User: The target is a dihydrodipicolinate synthase family protein from Gammaproteobacteria.

Target sequence: MATNLRGVMAALLTPFDQQQALDKASLRRLVQFNIQQGIDGLYVGGSTGEAFVQSLSEREQVLEIVAAEAKGQIKLIAPVGCVSTAESQQLAASAKRYGFDAVSA

Starting minibinder: GPDEPHTYRVVALDREGRRLARLNFPAKEPSQEYVEAVYSFVRLVNFLLGSDEELRPPDPSKSPEEQERELLEQLARALPDRIRSATITRLS

Modelled complex:
């Protein structure tokens, strides 16, 4: 029963299209589905492994799309651990600008 | 500490071996948290790709390794025309 997911944080999976780029439409559908399931929030963005397969620009696109799709309905936390301090600061600033509730290193 | 969780990556691959979806998650091994993360991944991929297959939740009487194997097998059976495999790698 999906309605008992209150208080639960889920990690958001990253979908890819046939060109191995971020599948933006699928990402929006995943946000909507998680909200429908009654979760309280999403961890958005990858760990160190994400840095090998996503550019900083693509990571920022994920943050922007997820924030816009969620429309403040659930908590959003951005793990911003990156290879460099400057990139982490840039992602943290972007997450704050898009309205994320928190960042984590 | 020595009991810090590991970072895992699960990836679903299409019939041509290309990525469909990826999730990185922390977990200790063996753990219910690990199994729950795999189950969440399977449900989300199933939803994303539109399968009508009814997924069975993991059976807690089995080892975490058996629960993982059965979950990934369910995904492959639910979407045989779309998914070649789903694999999990420990990153740390």
């Amino acid at each position: 029963m999906a309605t008992n997911l209150r208080g639960v944080m889920a990690a958001l999976l990253t979908p890819f299209d046939q060109q191995q780029a971020l599948d933006k439409a699928s990402l929006r559908r995943l946000v909507q589905f998680n909200i429908q399931q009654g979760i309280d929030g999403l961890y958005v963005g990858g760990s160190t492994g994400e840095a090998f397969v996503q550019s900083l620009s693509e990571r920022e696109q994920v943050l922007e799309i997820v924030a816009a799709e969620a429309k403040g309905q659930i908590k959003l936390i951005a793990p911003v651990g990156c290879v460099s301090t400057a990139e982490s600061q840039q992602l943290a600033a972007s997450a704050k600008r898009y309205g994320f509730d928190a960042v984590s290193a | 500490g020595p009991d810090e969780p590991h970072t895992y990556r699960v990836v679903a691959l299409d019939r041509e071996g290309r990525r469909l979806a990826r999730l990185n998650f922390p977990a200790k091994e063996p753990s219910q948290e690990y199994v729950e993360a795999v189950y969440s991944f399977v449900r989300l991929v199933n939803f994303l790709l539109g399968s009508d297959e009814e997924l069975r939740p993991p059976d807690p009487s089995k080892s975490p390794e058996e629960q993982e194997r059965e979950l990934l097998e369910q995904l492959a059976r639910a979407l045989p025309d779309r998914i070649r495999s789903a694999t999990i790698t420990r990153l740390s």

Every structure and outcome here comes from a computed prediction, not a measurement.

The first step is L44V. Leu44, in the binder's first helix, rests against the target's Leu13, Leu30 and Phe33. Rate the change as positive, negative or null for affinity.

Model: Strongly negative, by prediction. The binder no longer has a reliable placement on the target. Valine is still hydrophobic, but it is shorter and branches next to the backbone, so it probably cannot reach far enough into this patch. The starting design remains the current lead.

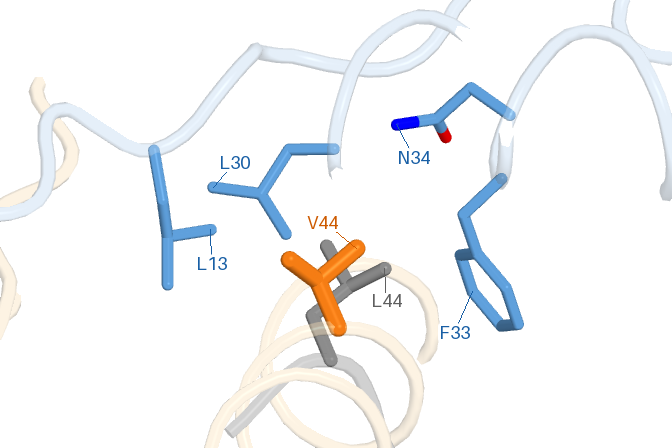
L44V is shown with the old side chain in gray, the new one in orange, and target residues Leu13, Leu30, Phe33 and Asn34 in blue. Only one of the repeated predictions is pictured each time, with dashes for its possible hydrogen bonds; a bond that most other predictions lack is treated as absent in the text.

User: In the same helix, Phe47 touches target Arg29 and Phe33, while Leu48 touches target Ser26 and Leu30 and hydrogen-bonds through its backbone to Arg29. Assess whether F47R/L48F damages binding.

Model: It does; predicted binding suffers. Arg47 keeps the contact with target Phe33 and hydrogen-bonds to Gln37, and Phe48 lies against target Ser26, Arg29 and Leu30. However, the backbone bond to Arg29 disappears, and binder Leu44 loses touch with target Leu30. The pair may shift the helix enough to outweigh the new bond.

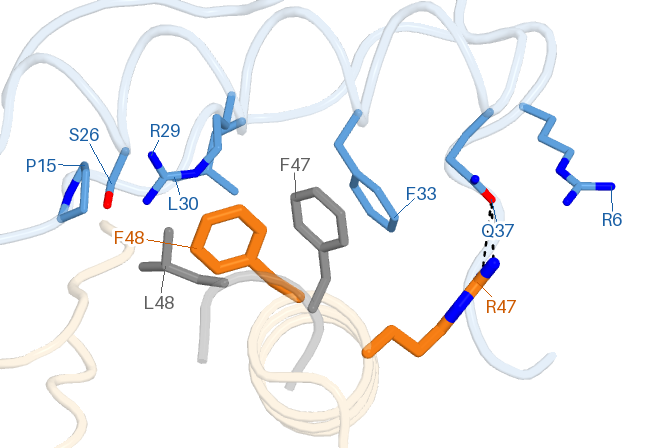
F47R/L48F is shown with target Ser26, Arg29, Leu30, Phe33 and Gln37.

User: On the binder's second strand, Leu20 pairs backbones with target Phe16, and Leu23 contacts target Ala11 and Leu13. Is L20E/L23Y expected to enhance or reduce affinity?

Model: Expected to reduce it sharply, with no dependable complex. Both changes add polarity near hydrophobic target residues, and tyrosine adds bulk too. Either could be responsible.

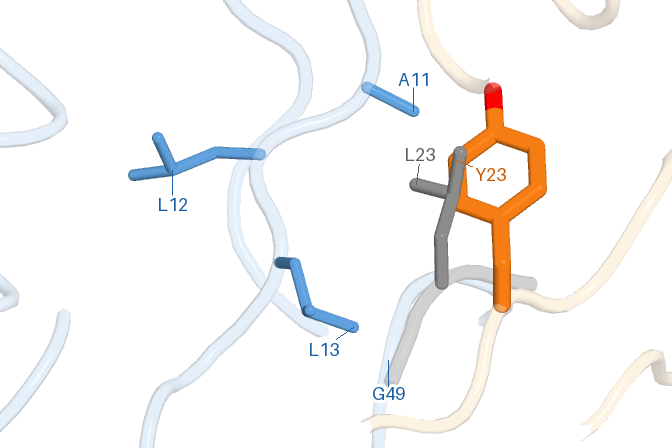
L23Y is shown with target Ala11, Leu12, Leu13 and Gly49.

User: R18S/L48T alters binder Arg18, a loop residue that grazes target Gln18 and Gln20, along with Leu48, which sits against target Ser26 and Leu30. In what direction, if any, would binding move?

Model: Far downward in the prediction, and the binder's position becomes uncertain. Threonine is shorter, more polar and less suited to a helix than leucine, which could explain it, though its effect cannot be separated from that of R18S.

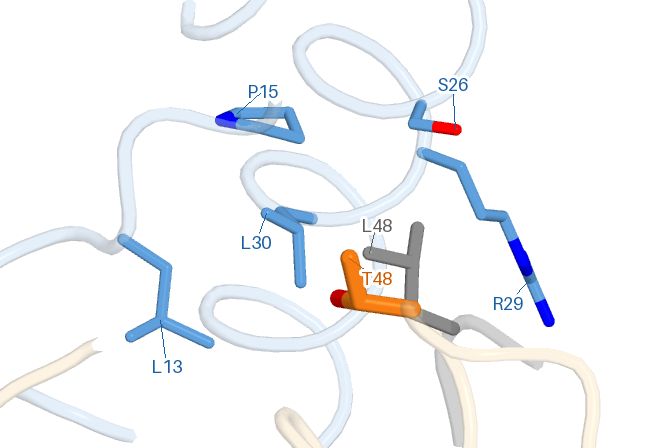
L48T is shown with target Ser26, Arg29 and Leu30.

User: Binder Ala21, on the second strand, lightly touches the target from Leu13 to Phe16. Binder Leu91, in a loop, brushes target Ser47 and Gly49. How does A21E/L91V rate for affinity?

Model: Very negative, as modelled, and no clear arrangement emerges. A long, charged glutamate may not fit where the two strands meet, but the change at position 91 could also matter.

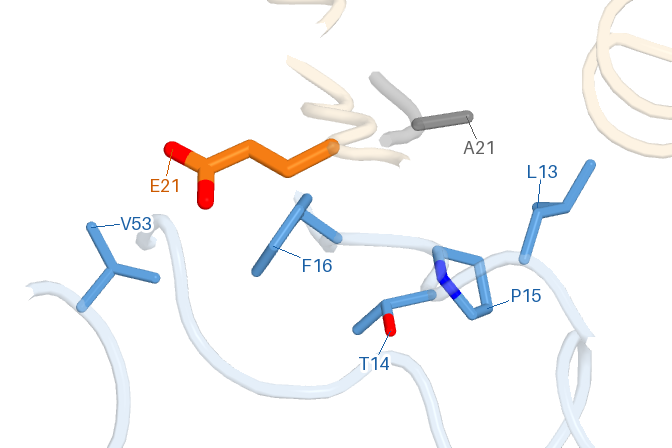
A21E is overlaid on the earlier design's pose, with target Leu13, Thr14, Pro15 and Phe16.

User: Back at binder Arg18, which skims target Gln18 and Gln20, and Leu20, whose backbone bonds to target Phe16, does R18L/L20F damage binding?

Model: It does; computed binding suffers badly, leaving no trustworthy pose. An aromatic ring might crowd the strand pairing, or the loop might tolerate a hydrophobic residue poorly. This step cannot distinguish the two.

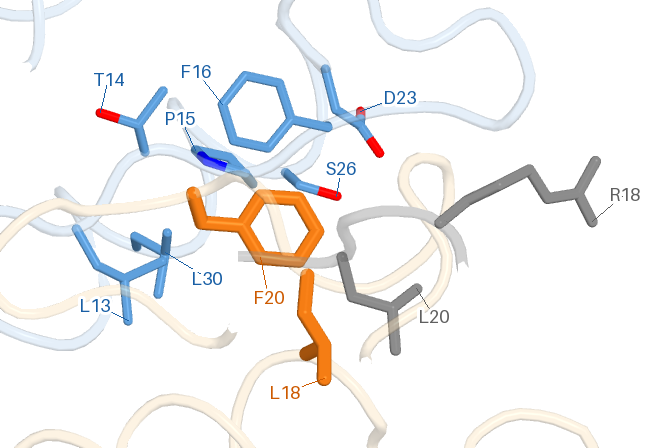
R18L/L20F is overlaid on the earlier design's pose, with target Pro15, Phe16, Asp23 and Ser26.

User: Binder Leu91 has only glancing contact with target Ser47 and Gly49. Is L91E alone expected to be affinity-enhancing or affinity-reducing?

Model: Expected to be greatly reducing. The binder cannot be placed with confidence. A negative charge may be unwelcome near the target loop that carries Glu50, but such faint contacts do not explain so large a loss.

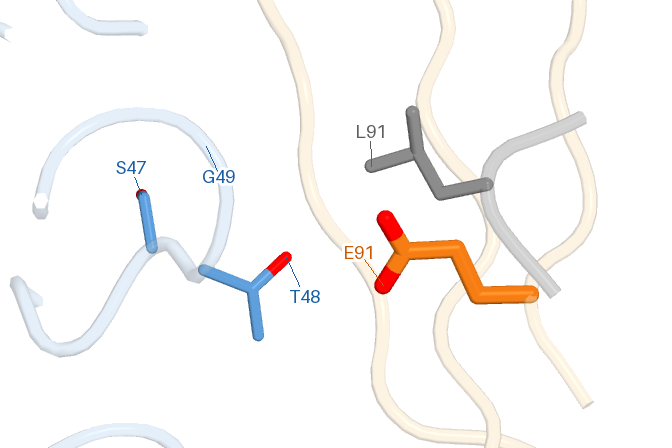
L91E is shown with target Ser47, Thr48 and Gly49.

User: Arg19, in a binder loop, lies against target Phe16 and hydrogen-bonds to both the backbone and side chain of target Gln20. Which way, if any, would R19F move binding?

Model: Steeply downward, by prediction, with no settled interface. Phenylalanine could in principle pack against the target's ring, but it cannot supply arginine's side-chain hydrogen bonds, which probably anchor this loop.

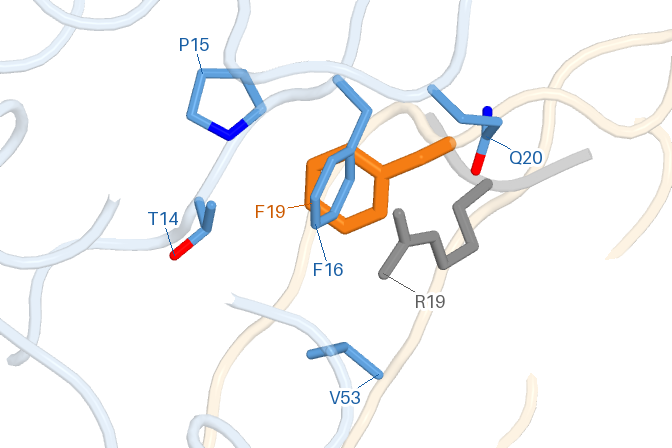
R19F is overlaid on the earlier design's pose, with target Phe16 and Gln20.

User: A21N/N24Y affects the binder's second strand, where Ala21 grazes target Leu13 through Phe16 and Asn24 grazes target Ala11, Ser47 and Glu50. Rate it for affinity.

Model: Heavily negative in the prediction, and the docking is unreliable. Both side chains grow, so crowding along the strand is plausible at either position.

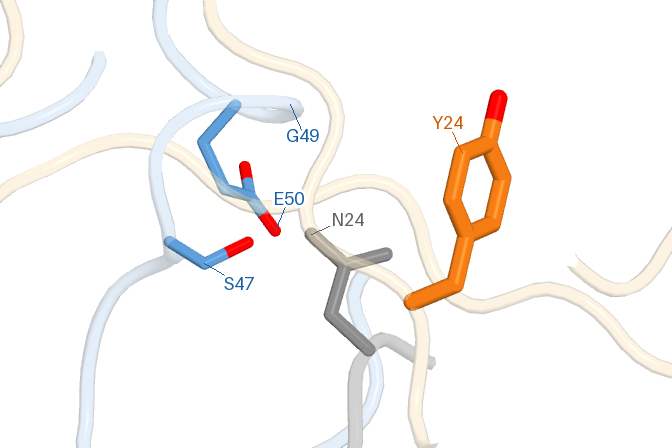
N24Y is overlaid on the earlier design's pose, with target Ser47, Gly49 and Glu50.

User: In the binder's first helix, Phe41 contacts target Leu13, and Phe47 contacts target Arg29 and Phe33. Assess whether F41R/F47L harms binding.

Model: It does; modelled binding falls severely, with no convincing complex. The pair removes two aromatic rings from the interface and puts a charge beside the target's hydrophobic Leu13. Poorer packing is a likely cause, though each change's share is unknown.

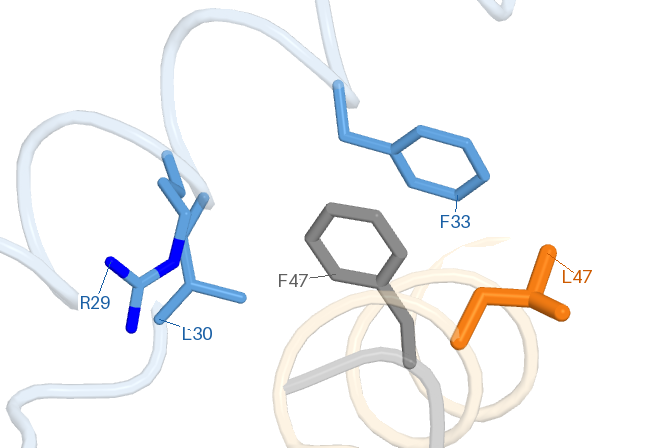
F47L is shown with target Arg29, Leu30 and Phe33.

User: Arg22, on the binder's second strand, pairs backbones with target Thr14, leans on Phe16 and forms a salt bridge with Glu50. Should R22S enhance or reduce affinity?

Model: It is expected to do neither. Ser22 keeps the backbone bond but gives up the packing and salt bridge, and binder Arg19 loses its bond to the backbone of target Gln20. Meanwhile, binder Arg9 picks up a salt bridge with target Glu50. That may compensate, and the backbone seems to matter more than the side chain at position 22. The change is not kept.

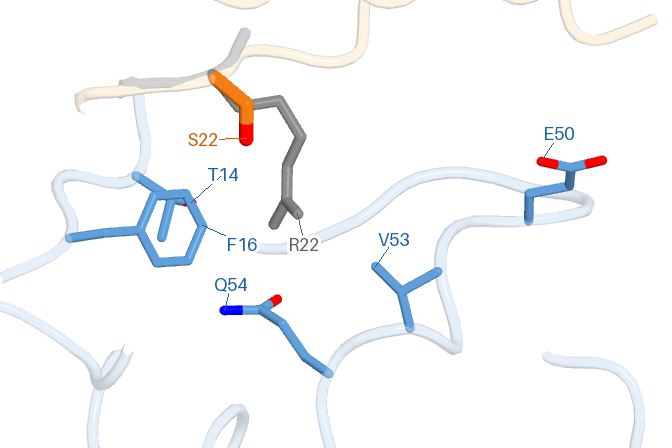
R22S is shown with target Thr14, Phe16 and Glu50.

User: In the current lead, Arg9 on the first strand only just reaches target Gly49. In what direction, if any, would R9L move binding?

Model: A long way downward, as computed, and the pose becomes doubtful. The light contact does not account for this. Since Arg9 can reach target Glu50 in the previous step, its positive charge may help here.

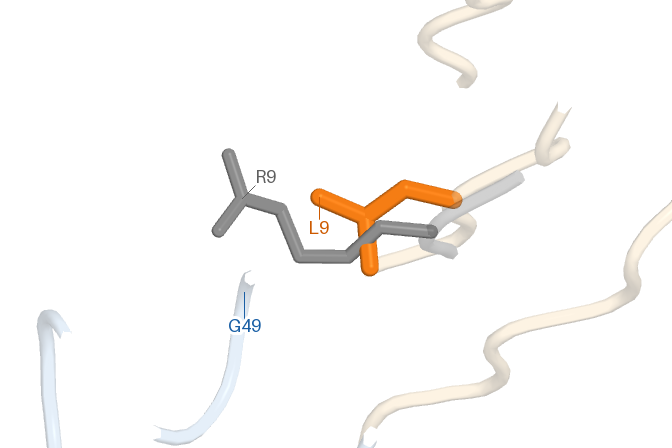
R9L is overlaid on the earlier design's pose, with target Gly49.

User: Binder Leu20 shares a backbone bond with target Phe16, and binder Asn24 brushes target Ala11, Ser47 and Glu50. Rate L20I/N24D as positive, negative or null for affinity.

Model: Positive, by prediction. Ile20 preserves the backbone bond, and Asp24 gains a hydrogen bond to target Ser47. That bond may help, as may isoleucine's preference for strands, but neither change is tested alone. Both carry forward into the current lead.

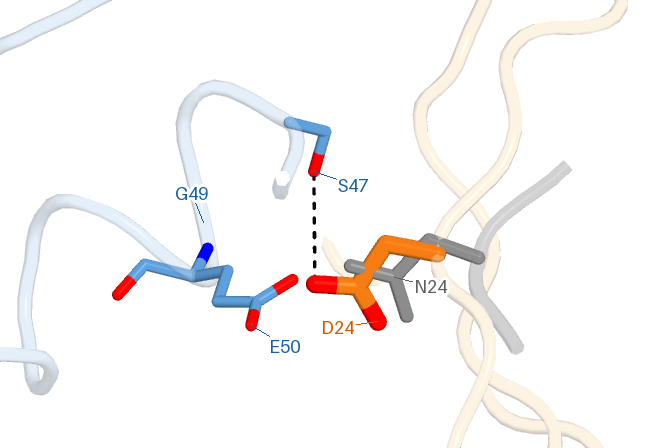
N24D is shown with target Ser47, Gly49 and Glu50.

User: In this lead, the helix residue Leu44 still sits against target Leu13, Leu30 and Phe33. Assess whether L44E damages binding.

Model: It doesn't; predicted binding improves. Glu44 retains those contacts, adds target Leu12, and hydrogen-bonds to target Asn34 and the backbone of Leu13. Binder Ser40 now touches target Ala11 and bonds to its backbone, while binder Arg9 forms a salt bridge with target Glu50.

Glutamate's methylene groups probably preserve the packing while its carboxylate reaches polar partners beside the hydrophobic patch. Valine offers neither that length nor those bonds. L44E joins the current lead.

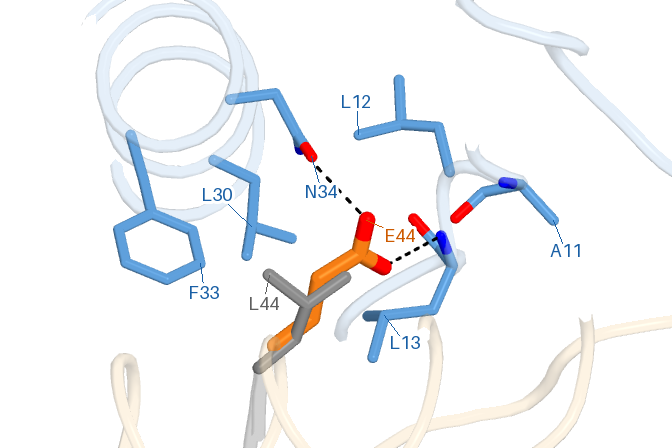
L44E is shown with target Leu12, Leu13, Leu30, Phe33 and Asn34.

User: Pro26, on the binder's second strand, touches target Ser47, while Val42, in its first helix, has no consistent target contact. Is P26V/V42A expected to enhance or reduce affinity?

Model: Expected to do neither. Neither new residue holds a contact with the target, and the salt bridge from binder Arg9 to target Glu50 drops out. Both that bridge and the proline contact appear dispensable in this setting. The current lead is unchanged.

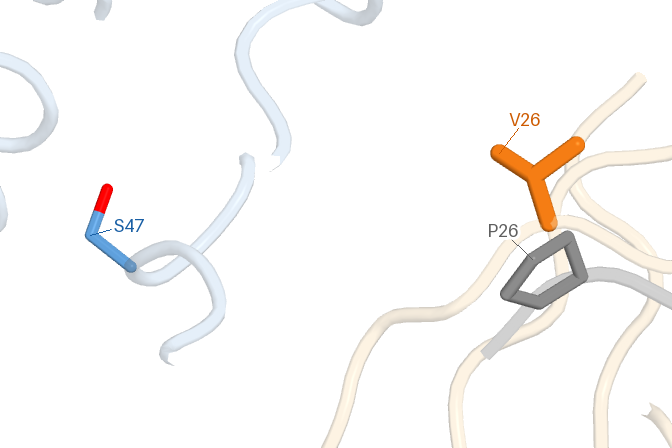
P26V is shown with target Ser47.

User: Binder Ala21 on the strand and Phe41 on the helix now both rest on target Leu13. Which way, if any, would A21V/F41R move binding?

Model: Sharply downward in the prediction, with no reliable placement, so the pair is dropped. Both variants containing F41R fare badly, suggesting that arginine is a poor substitute for the ring against target Leu13. It never appears alone, however, and Val21 could also crowd the strand.

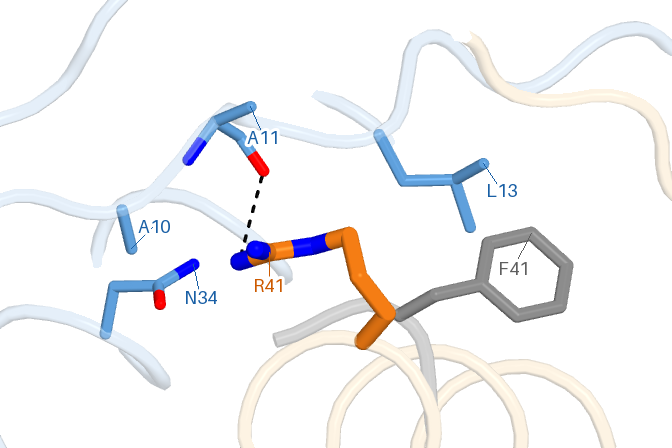
F41R is shown with target Ala10, Ala11, Leu13 and Asn34.

User: Which design comes out best overall?

Model: The one carrying L20I/N24D/L44E. It is predicted to bind far better than the starting design, with a confidently modelled interface.

Final sequence: GPDEPHTYRVVALDREGRRIARLDFPAKEPSQEYVEAVYSFVREVNFLLGSDEELRPPDPSKSPEEQERELLEQLARALPDRIRSATITRLS

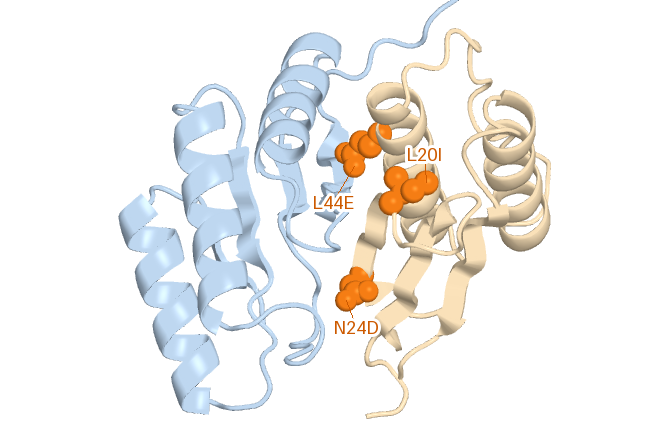
The whole final complex is shown with the target in pale blue, the binder in pale orange, and the side chains changed by L20I/N24D/L44E as orange spheres.

User: What does this target want from a binder?

Model: The predictions favor a strand and a helix that meet around target Leu13. On the strand, binder positions 20 and 22 pair backbones with target Phe16 and Thr14, while a small Ala21 and a hydrophobic Leu23 cover Leu13. Ile20 and Asp24 are favored together, although the bond from Asp24 to target Ser47 is not a steady feature of the final model. In the adjoining loop, Arg19 supplies hydrogen bonds to target Gln20.

On the helix, they favor large hydrophobic side chains at 41, against target Leu13, and at 47 and 48, against the target helix bearing Leu30 and Phe33. Position 44 does best with glutamate, long enough to pack and able to bond to target Asn34 and the Leu13 backbone.

They disfavor shortening binder position 44 to valine, making Arg9 or Arg19 hydrophobic, and placing glutamate at 91, so even lightly touching residues can matter. Paired changes also caution, less directly, against extra bulk at 21, 23 or 24, glutamate or phenylalanine at 20, arginine at 41 and threonine at 48. The side chains at 22, 26 and 42 appear the most forgiving.